# Editing a nanobody against UPF0235 protein GON01_06030

An isoleucine, the first of a run of hydrophobic residues, lies in a strand of UPF0235 protein GON01_06030 from Sphingomonas. This protein, possibly represented by just one domain, was the target for a nanobody.

Target: MPAEPWSENADGLTLTVRVTPKASRTAIAGIVPLPDGRTALSIRLAAPPVEGAANAELAACLSKTLGIPKSAITLASGQTARVKTLRISGAFEALADQLRTTLER

Starting nanobody: QVQLVESGGGLVQAGGSLRLSCAASGSISSISAMGWYRQAPGKQRELVAAITSGRIIMYADSVKGRFTISRDNAKNTVYLQMNSLKPGDTAVYYCNLFILRRGTLPEYWGQGTQVTVSS

A model of the two together, with the target as the first chain:
């Protein structure tokens, strides 16, 4: 069974995302398989395809979705890549449940 | 609880086209993605194409520009239009989907359909 794109860590949740820039609006767009066998949370970003703008819009989207400050969201890897790893501080079960609820709409 | 029924495989000459279909039925209320994988003899299964709720599409680099994935929501069916087929596309093609379910991400597979591209 494939894993969800998030997992527990010591301070909260590790999240794998795949971003698509230049969208008309920012939205979480489901879970996609990656060629390496992982899964990723697919996110469209209403931002130009430059690293700083996309990363800022990504943080804003997740902050709003999870109801947490942007300071709780850290980009662990993938600064210039479409597939990114984030660390999100907080109660893992609450964060994971909010992500699941968002995807089930 | 979920059944996937594939069709459309067969034998075709290089440069030809085939269209694969996969119909999903059963408990499909929370499908996150549907897609196609393929496995050639002696090789690992690889992702070919995937589509989420009709909005985000991924392709393997080897098929980009030649294959098109699409979804018919009314029929719960995903399609793979395969154009400009090459002998290297010869494989068993498997339909796949993920369902988001509490604490898990169940994955379902079709039986596979053979695609053979002759030179």
């Amino acid at each position: 069974m494939p894993a969800e794109p998030w997992s527990e860590n010591a301070d909260g949740l590790t999240l794998t995302v795949r971003v698509t820039p230049k969208a008309s609006r920012t939205a979480i767009a489901g879970i996609v398989p990656l060629p390496d066998g992982r899964t990723a949370l697919s996110i469209r970003l209403a931002a130009p395809p430059v690293e700083g703008a996309a990363n800022a819009e990504l943080a804003a989207c997740l902050s709003k979705t999870l109801g947490i400050p942007k300071s709780a969201i850290t980009l662990a890897s993938g600064q210039t890549a479409r597939v990114k790893t984030l660390r999100i501080s907080g109660a893992f079960e609450a964060l994971a449940d909010q992500l699941r609820t968002t995807l089930e709409r | 609880q979920v059944q996937l029924v594939e069709s459309g495989g067969g034998l075709v000459q290089a440069g030809g086209s085939l269209r694969l279909s996969c119909a999903a039925s059963g408990s499909i209320s929370s499908i996150s993605a549907m897609g196609w994988y393929r496995q050639a003899p002696g090789k690992q299964r690889e992702l070919v194409a995937a589509i989420t709720s009709g909005r985000i599409i991924m392709y393997a680099d080897s098929v980009k520009g030649r294959f098109t994935i699409s979804r018919d929501n009314a029929k719960n069916t995903v399609y793979l239009q395969m154009n400009s087929l090459k002998p290297g596309d010869t494989a068993v093609y498997y339909c796949n989907l993920f369902i988001l379910r509490r604490g898990t991400l169940p994955e379902y597979w079709g039986q596979g359909t053979q695609v053979t591209v002759s030179s």

All structures and outcomes here were computed, and none was checked by experiment. Numbering runs sequentially along each chain and follows no antibody scheme. Each mutant was built on the running best and compared with it, beginning with the starting nanobody, which had no reliably modelled pose.

## Phe98→Asp

Phe98→Asp, in the binder's CDR3, ranked worse and was dropped. Neither version docked convincingly, so contacts could not explain the result.

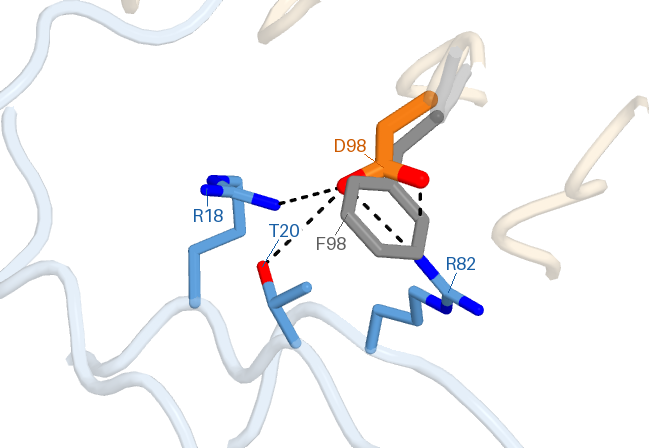
Phe98→Asp near target Arg18, Thr20 and Arg82, with the old binder overlaid on the new pose, the old side chain gray, the new one orange and target residues blue. The close-ups each come from a single predicted structure, whose polar contacts are dashed; only those that persist from model to model count as bonds in the text.

## Ser32→Val

Ser32→Val, in CDR1, came out behind in the prediction and was set aside. A hydroxyl gave way to a branched hydrocarbon, but the pose remained too uncertain to interpret.

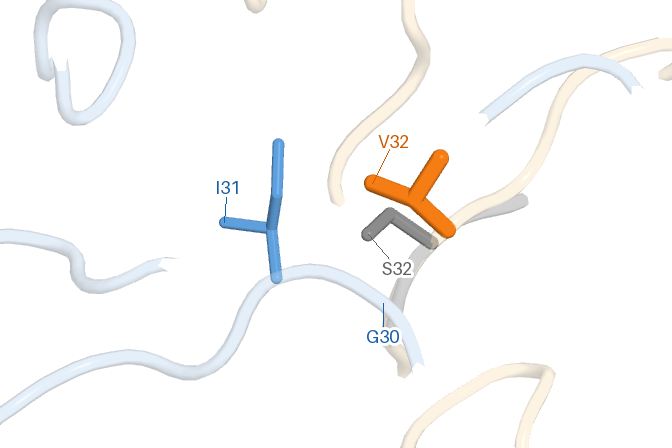
Ser32→Val beside target Gly30 and Ile31.

## Ser32→Lys, Thr52→Ser and Leu105→Thr

Together, Ser32→Lys, Thr52→Ser and Leu105→Thr, one in each CDR, were expected to hurt. Without a dependable pose, no single edit could be blamed, and the starting design stayed.

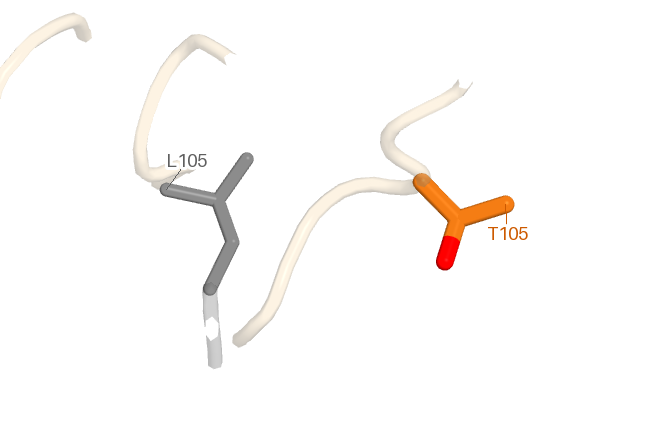
Leu105→Thr, with the old binder overlaid on the new pose and no target residue near enough to draw.

## Gly54→Glu

Gly54→Glu, in CDR2, was predicted to strengthen binding and became the running best. A credible pose emerged, with the glutamate forming a salt bridge and a backbone hydrogen bond to target Arg44. Pairing a carboxylate with this strand arginine may have helped settle the loop.

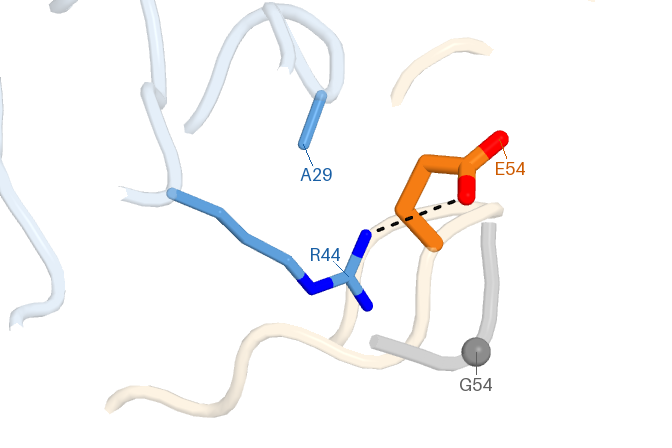
Gly54→Glu near target Ala29 and Arg44, with the old binder overlaid on the new pose.

## Met58→Gly

Met58→Gly, also in CDR2, ranked far worse and was discarded. The methionine had rested against target Arg18 and Pro35. Removing its side chain probably removed a needed support, since the pose became unreliable.

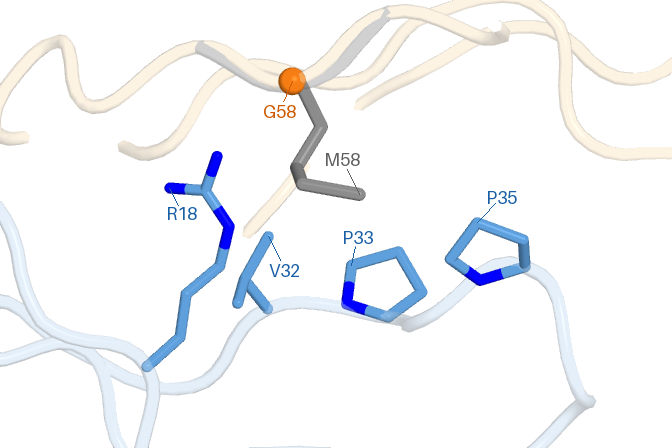
Met58→Gly overlaid on the earlier pose, with target Arg18, Val32, Pro33 and Pro35.

## Met58→Glu and Glu107→Asp

Met58→Glu with Glu107→Asp came out ahead in the prediction, and both were kept. Where methionine had only packed, Glu58 formed salt bridges with target Arg18 and Arg82 while lying against target Val32 and Leu34. Binder Ile56 and Ile57 also gained contacts. In CDR3, Asp107 touched target Pro2 as the glutamate had. The new charge pairs offered the likelier explanation, though neither edit was tested alone.

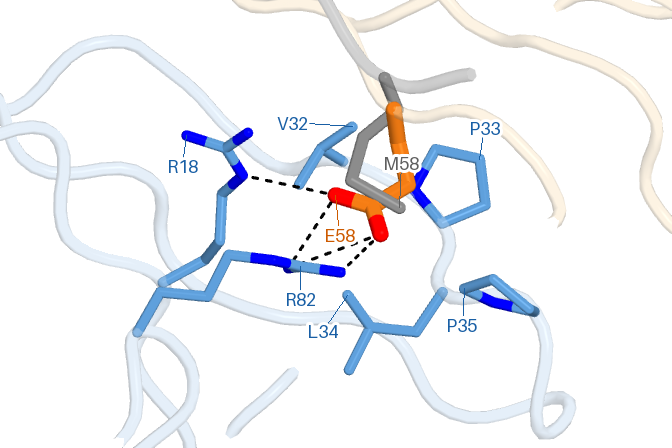
Met58→Glu among target Arg18, Val32, Leu34, Pro35 and Arg82.

## Ile56→Ala

The CDR2 edit Ile56→Ala was predicted to boost binding greatly and was carried forward. Isoleucine had pressed on target Arg18, Ser42 and Arg44, whereas alanine only grazed the surface. Binder Arg55 gained a backbone hydrogen bond to target Arg44 as binder Ile57 lost one to target Arg18, and binder Thr52 shifted from target Val32 to Gly30. The smaller side chain may have let the loop sit more comfortably.

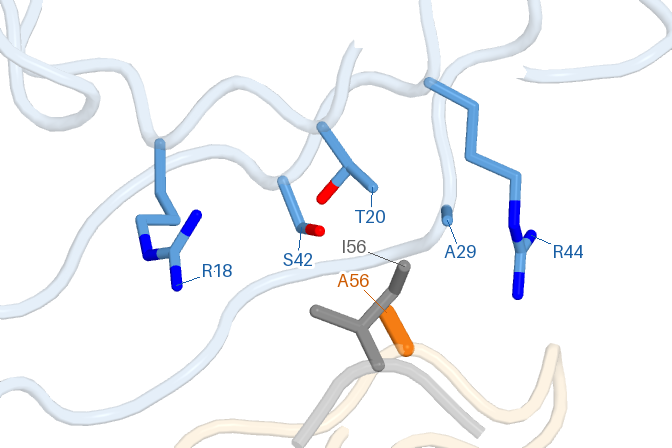
Ile56→Ala near target Arg18, Ala29, Ser42 and Arg44.

## Ser32→Ala and Leu100→Tyr

Ser32→Ala with Leu100→Tyr ranked about the same and was not adopted. Alanine gave up the serine's hydrogen bond to the backbone of target Ile31. In CDR3, leucine had contacted target Leu103 and Glu104 on a helix, while tyrosine spanned target Leu103 and Ile31.

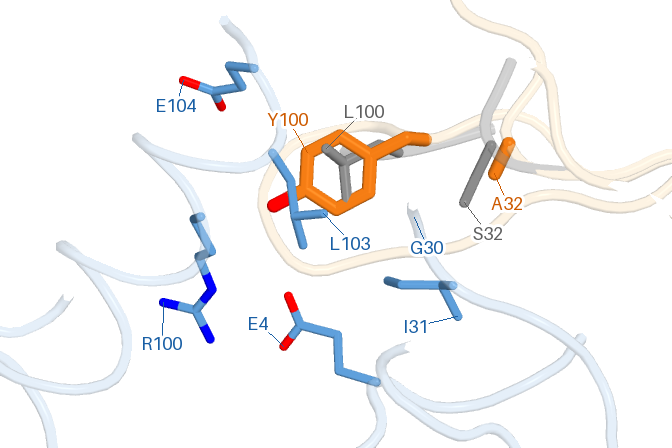
Leu100→Tyr and Ser32→Ala, with target Gly30, Ile31, Leu103 and Glu104.

## Ser32→Ala

Alone, Ser32→Ala left the prediction essentially unchanged, and the running best stood. The hydrogen bond to target Ile31 again gave way to a faint touch, suggesting that it contributed little.

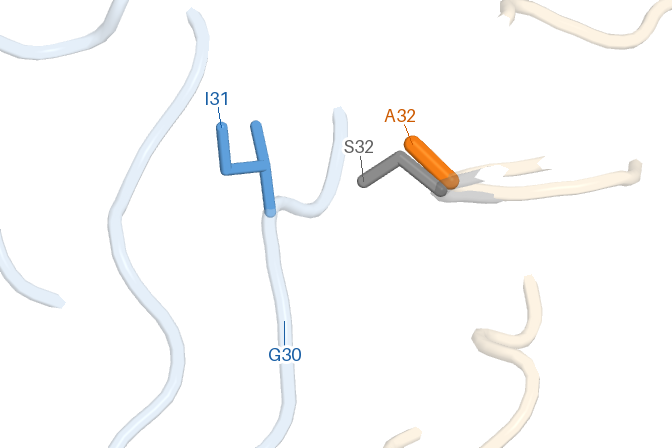
Ser32→Ala next to target Gly30 and Ile31.

## Leu105→Tyr

Leu105→Tyr, in CDR3, was predicted to weaken binding sharply and was rejected. Leucine had nestled among target Pro2, Ala3, Glu4 and Ile31, but tyrosine merely brushed Pro2 and Ile31. Binder Thr52, Leu100 and Thr104 lost contacts too, so the rigid ring apparently fitted badly enough to disturb other positions.

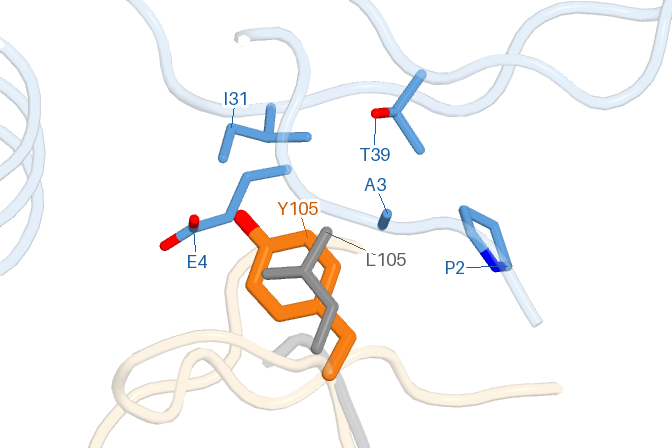
Leu105→Tyr among target Pro2, Ala3, Glu4 and Ile31.

## Phe98→Tyr and Asp107→His

The pair Phe98→Tyr and Asp107→His ranked worse and was left behind. Phenylalanine had touched target Pro2, Ile31 and Pro33, and tyrosine kept only Pro33. Histidine added target Met1 to the aspartate's Pro2 contact, but binder residues 104 to 106 each lost a contact with those two residues. Either edit could have loosened the hold on the target's N-terminus.

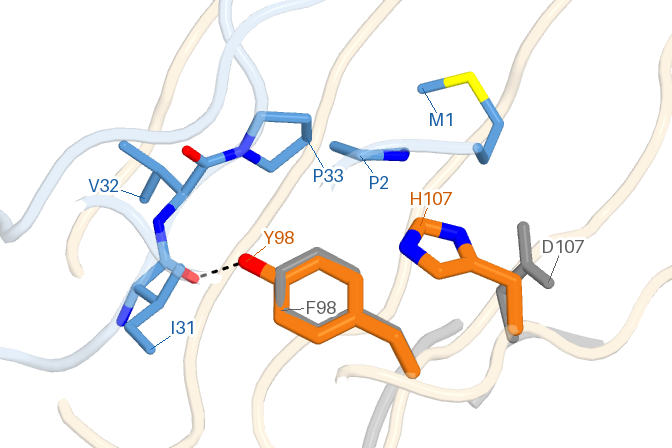
Phe98→Tyr and Asp107→His, with target Met1, Pro2, Ile31 and Pro33.

## Ser32→Ala, Phe98→Ile and Leu100→Tyr

Combining Ser32→Ala, Phe98→Ile and Leu100→Tyr was expected to help, and the mutant became the running best. Since the edits at 32 and 100 had been neutral together, Phe98→Ile appeared to make the difference in this background. Isoleucine kept target Pro2 and Pro33 but released Ile31, which binder Tyr100 now touched. Binder Thr52 regained target Val32, and binder Arg102 gained a hydrogen bond to the backbone of target Asp97. A smaller hydrophobe may have let CDR3 seat better.

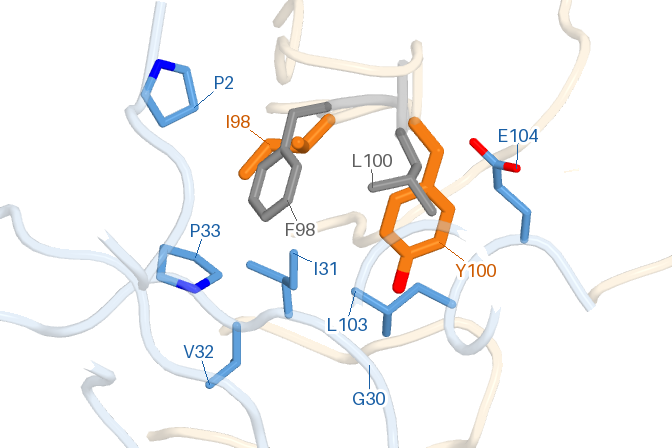
Leu100→Tyr and Phe98→Ile, with target Pro2, Ile31, Pro33 and Leu103.

## Glu54→Trp and Leu105→Met

Glu54→Trp with Leu105→Met came out far behind in the prediction and was dropped. Glu54 by then showed no salt bridge, and tryptophan preserved its target Ala29 contact and backbone bond to Arg44 while adding Gly30. Methionine held target Glu4 and Ile31 but lost Pro2. Such modest contact changes did not explain so large a fall.

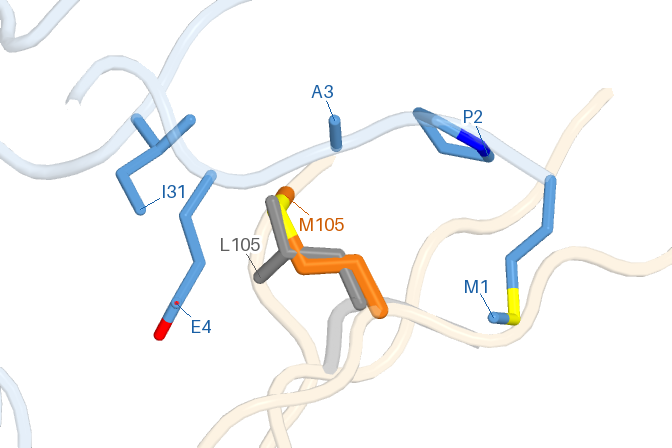
Leu105→Met near target Pro2, Glu4 and Ile31.

## Ala33→Glu and Arg102→Thr

A steep loss of binding was predicted for Ala33→Glu with Arg102→Thr, and neither was kept. Arg102, in CDR3, had formed salt bridges with target Asp97 and Glu104 and a hydrogen bond to target Thr101, a network that short, neutral threonine could hardly reproduce. In CDR1, glutamate added charge where alanine had skimmed hydrophobic target Ile31 and Pro33. Either could have caused the loss of a credible pose.

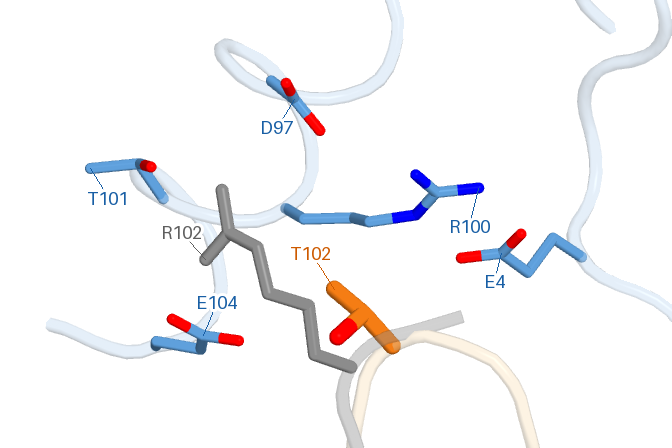
Arg102→Thr overlaid on the earlier pose, with target Asp97, Arg100, Thr101 and Glu104.

## Glu58→Leu and Leu105→Phe

Glu58→Leu with Leu105→Phe ranked far worse and was discarded. No trustworthy pose remained. Leucine could not replace the glutamate's salt bridge to target Arg18, and phenylalanine put a ring where leucine had fitted against target Pro2, Glu4 and Ile31. Their effects could not be separated.

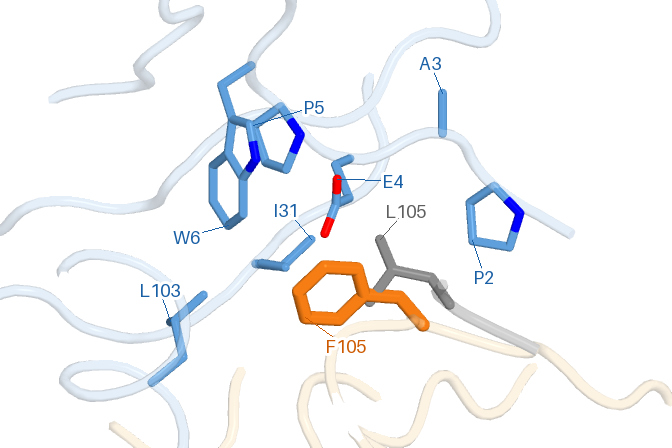
Leu105→Phe near target Pro2, Ala3, Glu4 and Ile31.

## Tyr59→Phe and Pro106→Lys

Tyr59→Phe in CDR2 and Pro106→Lys in CDR3 were predicted to diminish binding greatly and were not retained. Their light contact with target Pro35 and packing on target Met1, respectively, persisted. However, binder Arg102 lost target Asp97 and Arg100, and both it and binder Gly103 made backbone hydrogen bonds to target Glu104. Losing proline's rigidity may have rearranged CDR3, although that edit was not isolated.

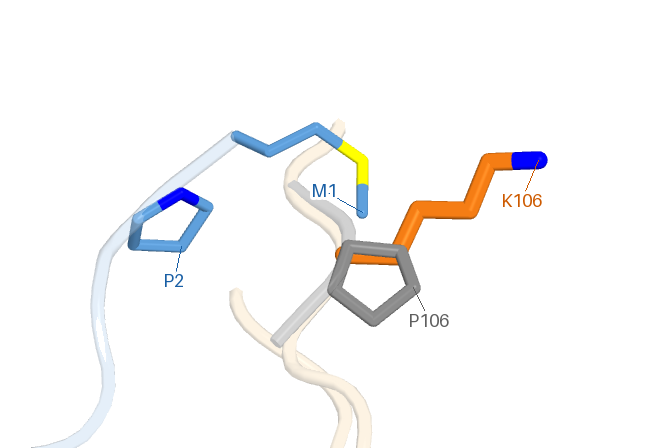
Pro106→Lys beside target Met1 and Pro2.

## Tyr100→Val and Asp107→Pro

Tyr100→Val with Asp107→Pro was expected to hurt badly, so the running best stayed. The model could no longer place the binder with confidence. Valine may have been too short to span target Ile31 and Leu103, or proline may have distorted the loop where aspartate had met target Pro2.

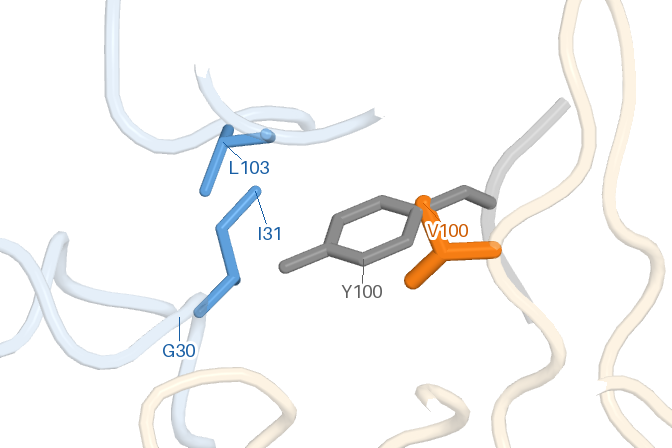
Tyr100→Val overlaid on the earlier pose, with target Gly30, Ile31 and Leu103.

## The final design

The best design overall carried Ser32→Ala, Gly54→Glu, Ile56→Ala, Met58→Glu, Phe98→Ile, Leu100→Tyr and Glu107→Asp. It ranked far better than the start and had a confidently predicted interface.

Final nanobody: QVQLVESGGGLVQAGGSLRLSCAASGSISSIAAMGWYRQAPGKQRELVAAITSERAIEYADSVKGRFTISRDNAKNTVYLQMNSLKPGDTAVYYCNLIIYRRGTLPDYWGQGTQVTVSS

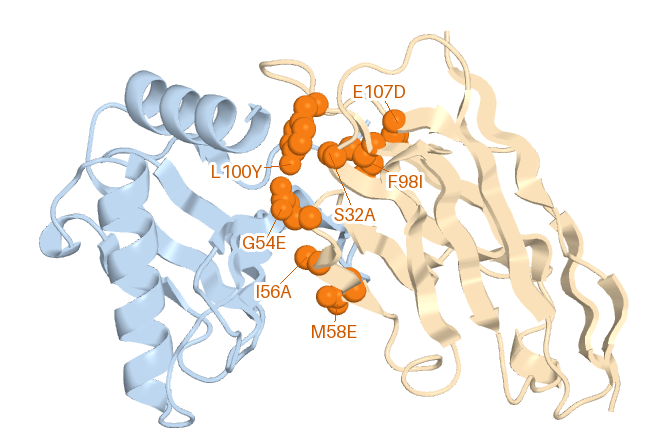
The final complex, with the target pale blue, the binder pale orange and side chains that differ from the start as orange spheres.

## What this target wants

In CDR2, the predictions favored glutamate at binder position 58, facing target Arg18, glutamate at 54 beside target Arg44, and a small residue at 56. Binder Leu47, Ala50 and Thr52 covered the target stretch from Ala29 to Pro35.

In CDR3, they favored aliphatic side chains at 98 and 105, against the target's N-terminus and Pro33 or Ile31. Position 100 accepted leucine or tyrosine against target Leu103, and the best design retained Arg102 between target Asp97 and Glu104, along with Pro106.

The clearest things to avoid were glycine at 58, isoleucine's bulk at 56 and tyrosine at 105. Mutants that replaced binder Arg102 or Pro106, or put other residues at 105, also fared poorly in the predictions, but always alongside other edits.